The binder covers a largely helical surface of kinesin light chain from Rotaria sp. Silwood2, where aromatic and aliphatic side chains lie among asparagines and acidic residues. All structures and outcomes described here are computed, and none has been measured.

Target sequence: MGDYDRAERYYRVMLQESTVDTDQMELAELYNNLGSVLSRKGDHQLAFETLEKSLDIYFKDEAKPRPSAFASLYNNMGLVCFELGEYEEALKGYTAALNTMSKYVDDDHSGFGTIYNNMANLYFTCGKYSAAIEYLDKTLELEQRILPSCHPSL

Starting binder, an 87-residue minibinder: VDLFDDLFDFGPDDDDDDRHRGRRGGFHDPDSREIFFELFRLFQRLNRRLSRAKNPEERREILEQLRELLRMLREMAEREERRRRRR

Backbone model:
């Protein structure tokens, strides 16, 4: 499919046009987005290297990322590890993302659902079915707390 | 809107990839493992649909289906665990 090829070109052009004046948080987001697209295309090794560039930006002393952006990056690195079959490293990534979210982000944030779903897939793949089911249950609990845009105004 | 909303998804229509199927299966019976996998994936697809559903009646129907699927998955996993312990 050509959609991921178009997205890759878009993010590469955005990165190529970046300068020393480009906001570092925007740059980190571009690398994170490009890494995700590369992973969806099956280029998992390149995806991981690209996500590492995003991580390097966040670890500079002058960078103060939003906690949810940091958690998103860890989640995406975990997912790339999962696709590579590196299940211990995937669990570390998802756990870091979840710990970041739990510590700094409200417990009804939709990002929890994404992390829970990825952990459920990881545990299922590893044959840990009771753990996988527990995380599916967590996704359902979250959806009952998050209301759609059509939430009644009372 | 958060970065999570569009950063990644387990593509629902491309889920014929067997890479994510359980490694050792965990079940004594390959047919039971395949049924468990299909129900697990059905749960995930319905949960994504729930997150996009705006109609309260549709949300209730999906929620009931999800609860039933979760119950079925738990029963299957518990039955297999009891079987393993009876060796």
């Amino acid at each position: 499919m050509g959609d991921y090829d178009r997205a890759e070109r878009y993010y590469r052009v955005m990165l190529q046009e970046s300068t020393v004046d480009t906001d570092q948080m925007e740059l980190a987001e571009l690398y994170n987005n490009l890494g995700s697209v590369l992973s969806r295309k099956g280029d998992h090794q390149l995806a991981f290297e690209t996500l590492e560039k995003s991580l390097d930006i966040y670890f500079k002393d002058e960078a103060k990322p939003r906690p949810s952006a940091f958690a998103s990056l860890y989640n995406n690195m975990g997912l790339v590890c999962f696709e590579l079959g590196e299940y211990e490293e995937a669990l570390k990534g998802y756990t870091a993302a979840l710990n970041t979210m739990s510590k700094y982000v409200d417990d009804d944030h939709s990002g929890f659902g994404t992390i829970y779903n990825n952990m459920a897939n990881l545990y299922f793949t590893c044959g840990k079915y009771s753990a996988a089911i527990e995380y599916l249950d967590k996704t359902l609990e979250l959806e009952q707390r998050i209301l759609p845009s059509c939430h009644p105004s009372l | 809107v958060d970065l999570f909303d569009d950063l990644f998804d387990f593509g629902p229509d491309d889920d014929d990839d067997d890479r994510h199927r359980g490694r050792r299966g965990g079940f004594h019976d390959p047919d039971s493992r395949e049924i468990f996998f299909e129900l697990f994936r059905l749960f995930q697809r319905l949960n994504r649909r729930l997150s996009r559903a705006k109609n309260p009646e549709e949300r209730r129907e999906i929620l009931e289906q999800l609860r039933e699927l979760l119950r079925m998955l738990r029963e299957m996993a518990e039955r297999e665990e009891r079987r393993r312990r009876r060796r």

The binder's second and third helices lie across the target's Phe124, Tyr129, Ile133, Leu136 and Leu140, while its long N-terminal loop reaches toward Ser72, Asn75 and Thr114. Each mutant is compared with the template, the best design so far. Mutations are always in the binder, and the residues they touch belong to the target.

## Positions 26 and 36

The first mutant has tryptophan in place of both Gly26, which grazes Tyr129, and Phe36, which rests on Phe124, Tyr129 and Ile133. Predicted binding is weaker. The binder adopts a different pose, in which Trp26 has no lasting contact and Trp36 keeps only Tyr129. One or both large rings may be hard to accommodate.

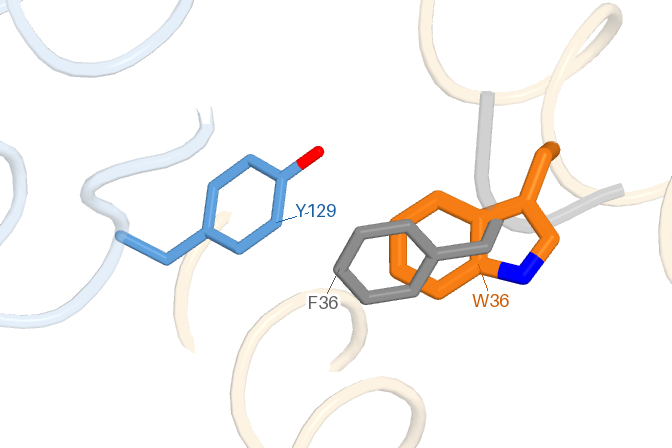
Tryptophan in place of Phe36 near Tyr129, with the old binder overlaid on the new pose, the old side chain gray, the new one orange and target residues blue. Here and below, any dashes link polar atoms that lie close in one sampled model; a bond that most other predictions lack is treated as absent in the text.

## Positions 54 and 59

Tyrosine goes in place of Lys54, which has no regular partner, and alanine in place of Arg59, which brushes Glu143. The rank is essentially unchanged. In a shifted pose, both new residues skim His151 and Ala59 also skims Leu154, contacts probably too light to matter.

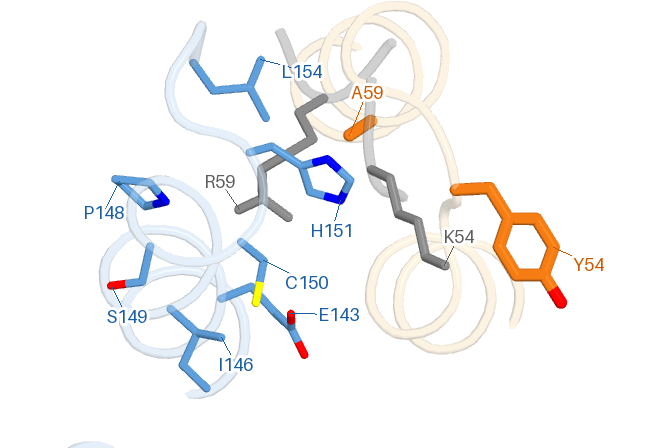
Tyrosine in place of Lys54 and alanine in place of Arg59, with target residues including Glu143, His151 and Leu154.

## Positions 10 and 44

This mutant carries methionine in place of Phe10, which lightly touches Leu79, Asn117 and Asn118, and phenylalanine in place of Gln44, which hydrogen-bonds to Asn117 and Asn121. Predicted binding is about the same. The pose shifts, Met10 packs against Ser36, Asn76 and Leu79, and Phe44 lies on both its asparagines and Leu136. The added packing may offset the loss of hydrogen bonds, including one from the binder's Asn47 to Thr139.

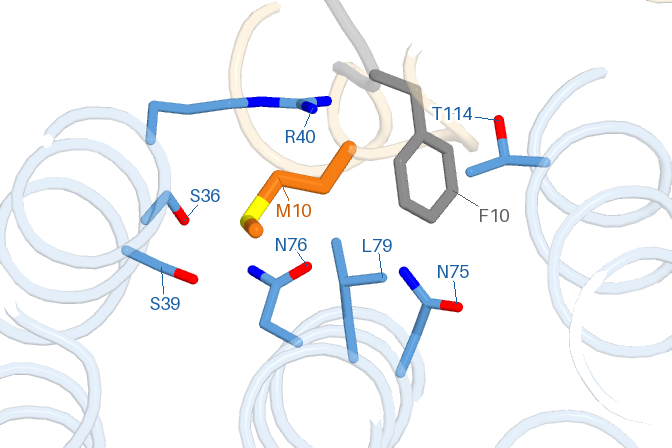
Methionine in place of Phe10 near Ser36, Asn76 and Leu79, with the old binder overlaid.

## Positions 37 and 67

Methionine is put in place of Phe37, which leans on Phe124, and valine in place of Arg67, which just reaches Leu140 and Gln144. The pair is predicted to impair binding. Both residues keep the same partners, so the contacts do not explain the loss. An aromatic ring may suit Phe124 better than a flexible chain, or valine, a poor helix former, may unsettle the third helix.

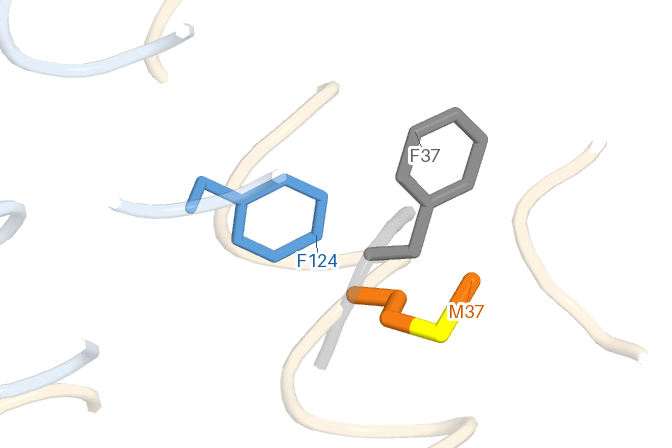
Methionine in place of Phe37 beside Phe124.

## Positions 2 and 7

Here histidine stands in place of Asp2, which hydrogen-bonds to Ser68 and His109, and threonine in place of Leu7, which grazes several polar residues, including Ser72. The mutant ranks level with the template. The pose shifts, leaving His2 faintly touching Phe48, Glu52 and Glu89, and Thr7 free. The binder's Phe8 and Phe10 find new partners, suggesting that the loop can settle in several ways.

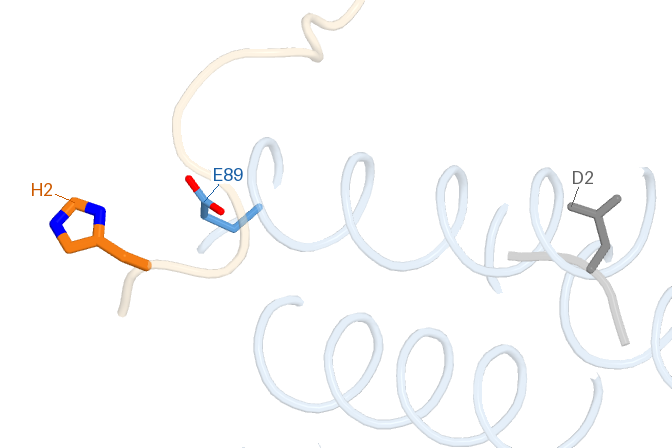
Histidine in place of Asp2 near Glu89, with the old binder overlaid.

## Positions 8 and 36

The mutations are tryptophan in place of Phe8, which sits on Asn75 and Thr114, and aspartate in place of Phe36, the partner of Phe124, Tyr129 and Ile133. Predicted binding hardly changes. In a different pose, Trp8 covers Asn117, Asn118 and Asn121, while Asp36 makes no steady contact. Either the ring at 36 is dispensable or the new arrangement compensates for it.

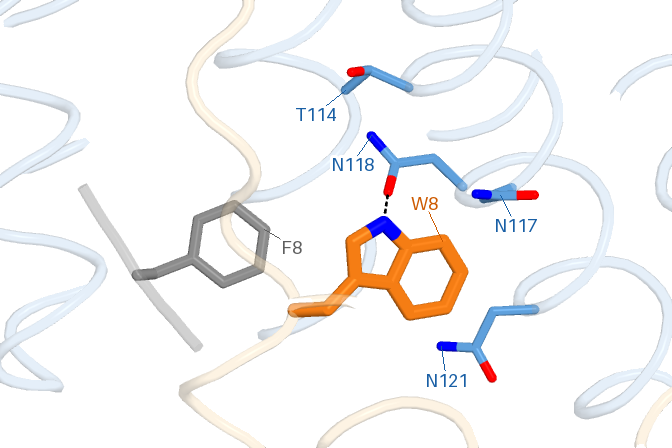
Tryptophan in place of Phe8 with Thr114, Asn117, Asn118 and Asn121, the old binder overlaid.

## Positions 4 and 9

Leucine goes in place of Phe4, which nestles against Ser72, Met101, His109 and Gly111, and glutamine in place of Asp9, which brushes Arg40. The mutant is predicted to bind about as tightly. Leu4 loses contact, but the binder's Phe8 takes over Met101 and Gly111. Gln9 packs against Ser36, Arg40 and Leu79, and its backbone hydrogen-bonds to Asn75, Asn76 and Asn118. Gains and losses plausibly cancel.

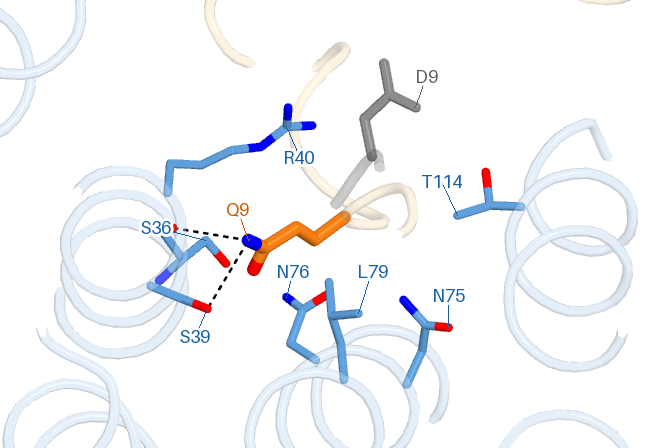
Glutamine in place of Asp9 near Ser36, Arg40 and Leu79, with the old binder overlaid.

## Positions 25 and 70

This mutant has alanine in place of Gly25, which lacks a stable contact, and isoleucine in place of Leu70, which lies against Ile133 and Asp137. Its rank is similar. Ala25 skims Tyr129, and Ile70 keeps Asp137 while trading Ile133 for Leu136. The two isomers probably supply comparable nonpolar surface.

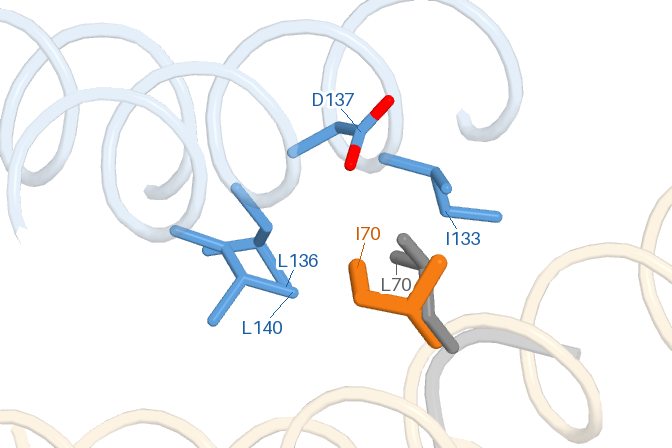
Isoleucine in place of Leu70 with Ile133, Leu136, Asp137 and Leu140.

## Positions 27 and 51

Leucine is put in place of Phe27, which rests on Tyr129, and threonine in place of Ser51, which grazes Glu143. Together they are predicted to diminish binding. Leu27 fails to hold Tyr129, while Thr51 presses against Glu143. Reduced cover of the tyrosine may be responsible, though a β-branched residue in the helix could also be costly.

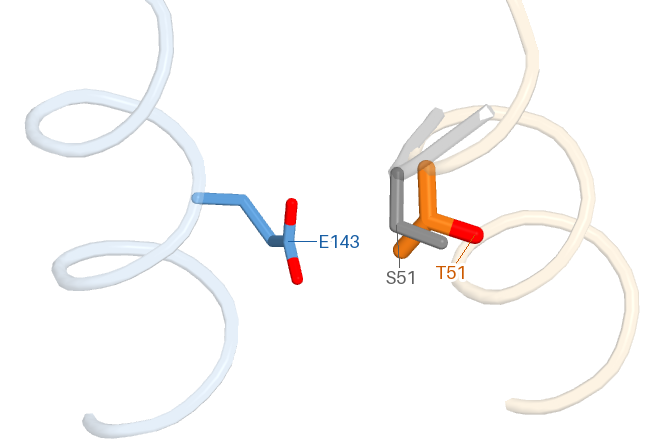
Threonine in place of Ser51 beside Glu143.

## Positions 21 and 55

Isoleucine stands in place of Arg21, which lightly touches Phe124, and tyrosine in place of Asn55, which has no regular partner. Predicted binding stays much the same. Ile21 packs against Asn121 and Phe124, and Tyr55 remains free. Extra packing from the loop seems to add little.

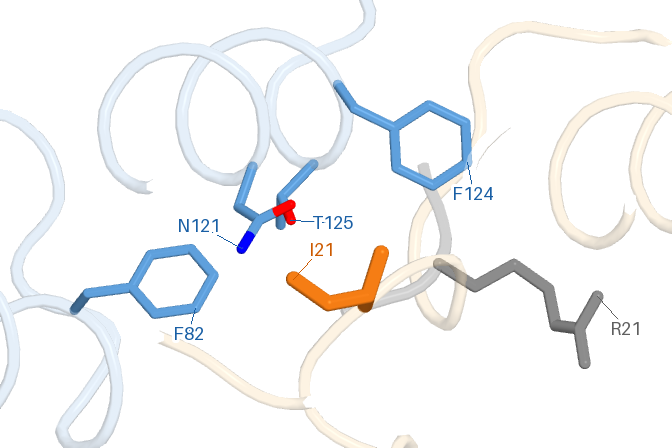
Isoleucine in place of Arg21 with Phe82, Asn121, Phe124 and Thr125.

## Positions 4 and 55

The mutations are glutamine in place of Phe4, the partner of Ser72, Met101, His109 and Gly111, and isoleucine in place of the unengaged Asn55. The mutant ranks alongside the template. With the pose shifted, Gln4 only brushes Arg66 and Ile55 has no lasting contact. The binder's Phe8 again takes Met101 and Gly111, which may be why Phe4 can be spared.

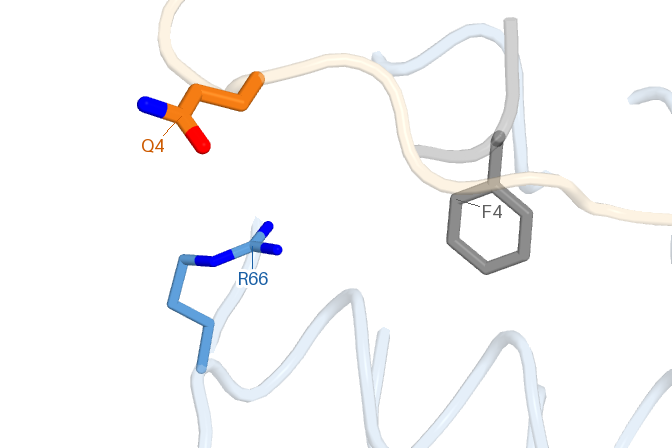
Glutamine in place of Phe4 near Arg66, with the old binder overlaid.

## Positions 41 and 53

Lysine goes in place of Arg41, which skims Asn121, and phenylalanine in place of Ala53, which makes no steady contact. No clear change in binding is predicted. Lys41 keeps the positive charge and the light touch, and Phe53 finds no partner, so both sites appear peripheral.

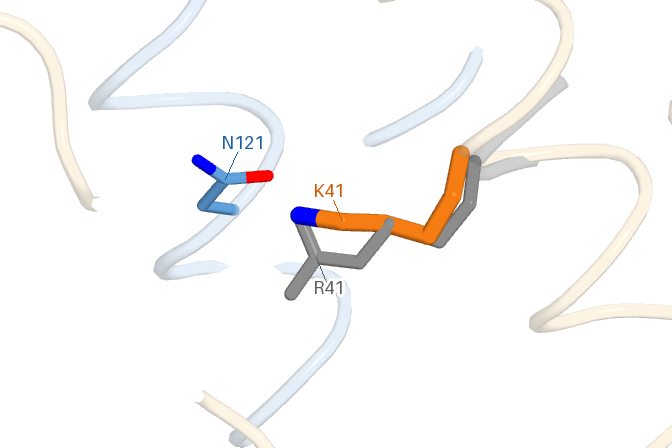
Lysine in place of Arg41 beside Asn121.

## Positions 33 and 36

This mutant has leucine in place of both Arg33, which grazes Tyr129, and Phe36, which rests on Phe124, Tyr129 and Ile133. It is predicted to bind more tightly and becomes the template. The pose shifts, with both leucines against Tyr129 and Leu36 also on Phe124. The binder's Phe37 now reaches Tyr129, Phe43 gains Leu140, and Arg59 forms a salt bridge with Glu143, while Phe27 leaves Tyr129 and Asn47 loses its bond to Thr139. Compact nonpolar side chains may seat the helix better on the two aromatic rings, although neither mutation can be credited alone.

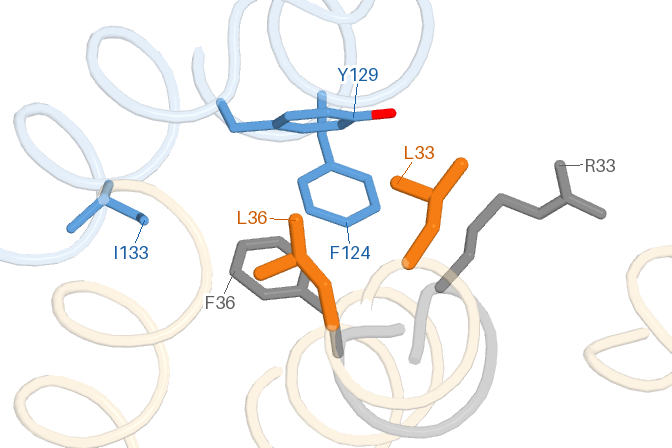
Leucine in place of Arg33 and Phe36, with Phe124, Tyr129 and Ile133.

## Positions 9 and 77

The new template receives serine in place of Asp9, now without a partner, and glutamine in place of Ala77, which touches Tyr129. Predicted binding is comparable, and neither mutation is kept. In a different pose, Ser9 stays free, while Gln77 retains Tyr129 and hydrogen-bonds to the backbone of Gly127. Such a bond may do little more than replace one to water.

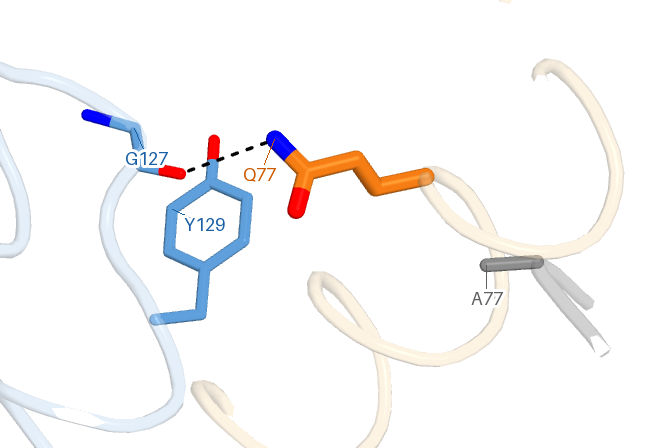
Glutamine in place of Ala77 with Gly127 and Tyr129, the old binder overlaid.

## Positions 37 and 59

Tyrosine is put in place of Phe37, which lies on Phe124 and Tyr129, and glutamine in place of Arg59, which pairs with Glu143 and packs against Leu147. The mutations are predicted to boost binding, and both are kept. The pose shifts, Tyr37 holds only Phe124, and Gln59 merely brushes Leu147. The binder's Phe40 gains Ala120 and Ile133, and Gln44 gains Leu136, while Leu70 loses several nonpolar contacts. Since both mutated sites give up contacts, the benefit may come from a better seating of the second helix.

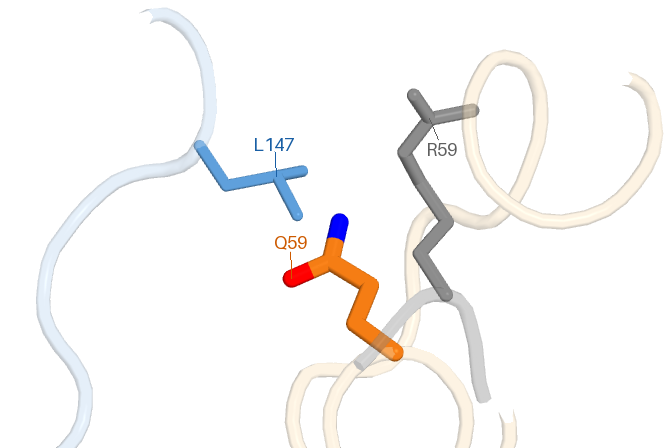
Glutamine in place of Arg59 near Leu147, with the old binder overlaid.

## The final design

The best design combines Leu33, Leu36, Tyr37 and Gln59. It ranks far higher than the start, and its interface is predicted with confidence.

Final sequence: VDLFDDLFDFGPDDDDDDRHRGRRGGFHDPDSLEILYELFRLFQRLNRRLSRAKNPEEQREILEQLRELLRMLREMAEREERRRRRR

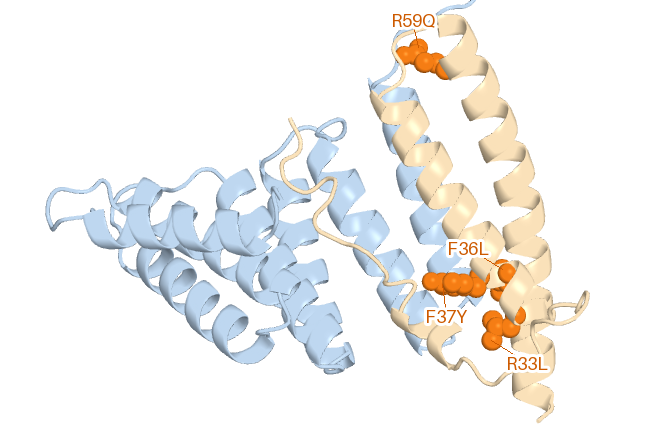
The final complex, with the target pale blue, the binder pale orange and side chains that differ from the start as orange spheres.

The predictions favor a nonpolar helical face over the target's Phe124 and Tyr129, with leucines at binder positions 33 and 36 and an aromatic ring at 37. The binder's Phe40, Phe43, Leu66 and Leu73, never varied, extend this face across Ala120, Ile133, Leu136 and Leu140. Polar side chains border it: Gln44 hydrogen-bonds to the target's Asn117 and Asn121, Asn47 to Thr139 and Glu81 to Ser130, while Arg74 forms salt bridges with Glu134 and Asp137. A salt bridge from position 59 appears unnecessary, and added contacts from the N-terminal loop bring no clear predicted gain.

The combinations disfavored on the starting design are tryptophans at 26 and 36, methionine at 37 with valine at 67, and leucine at 27 with threonine at 51. Each alters a contact with the target's Phe124 or Tyr129, so the predictions favor particular care in covering those two rings.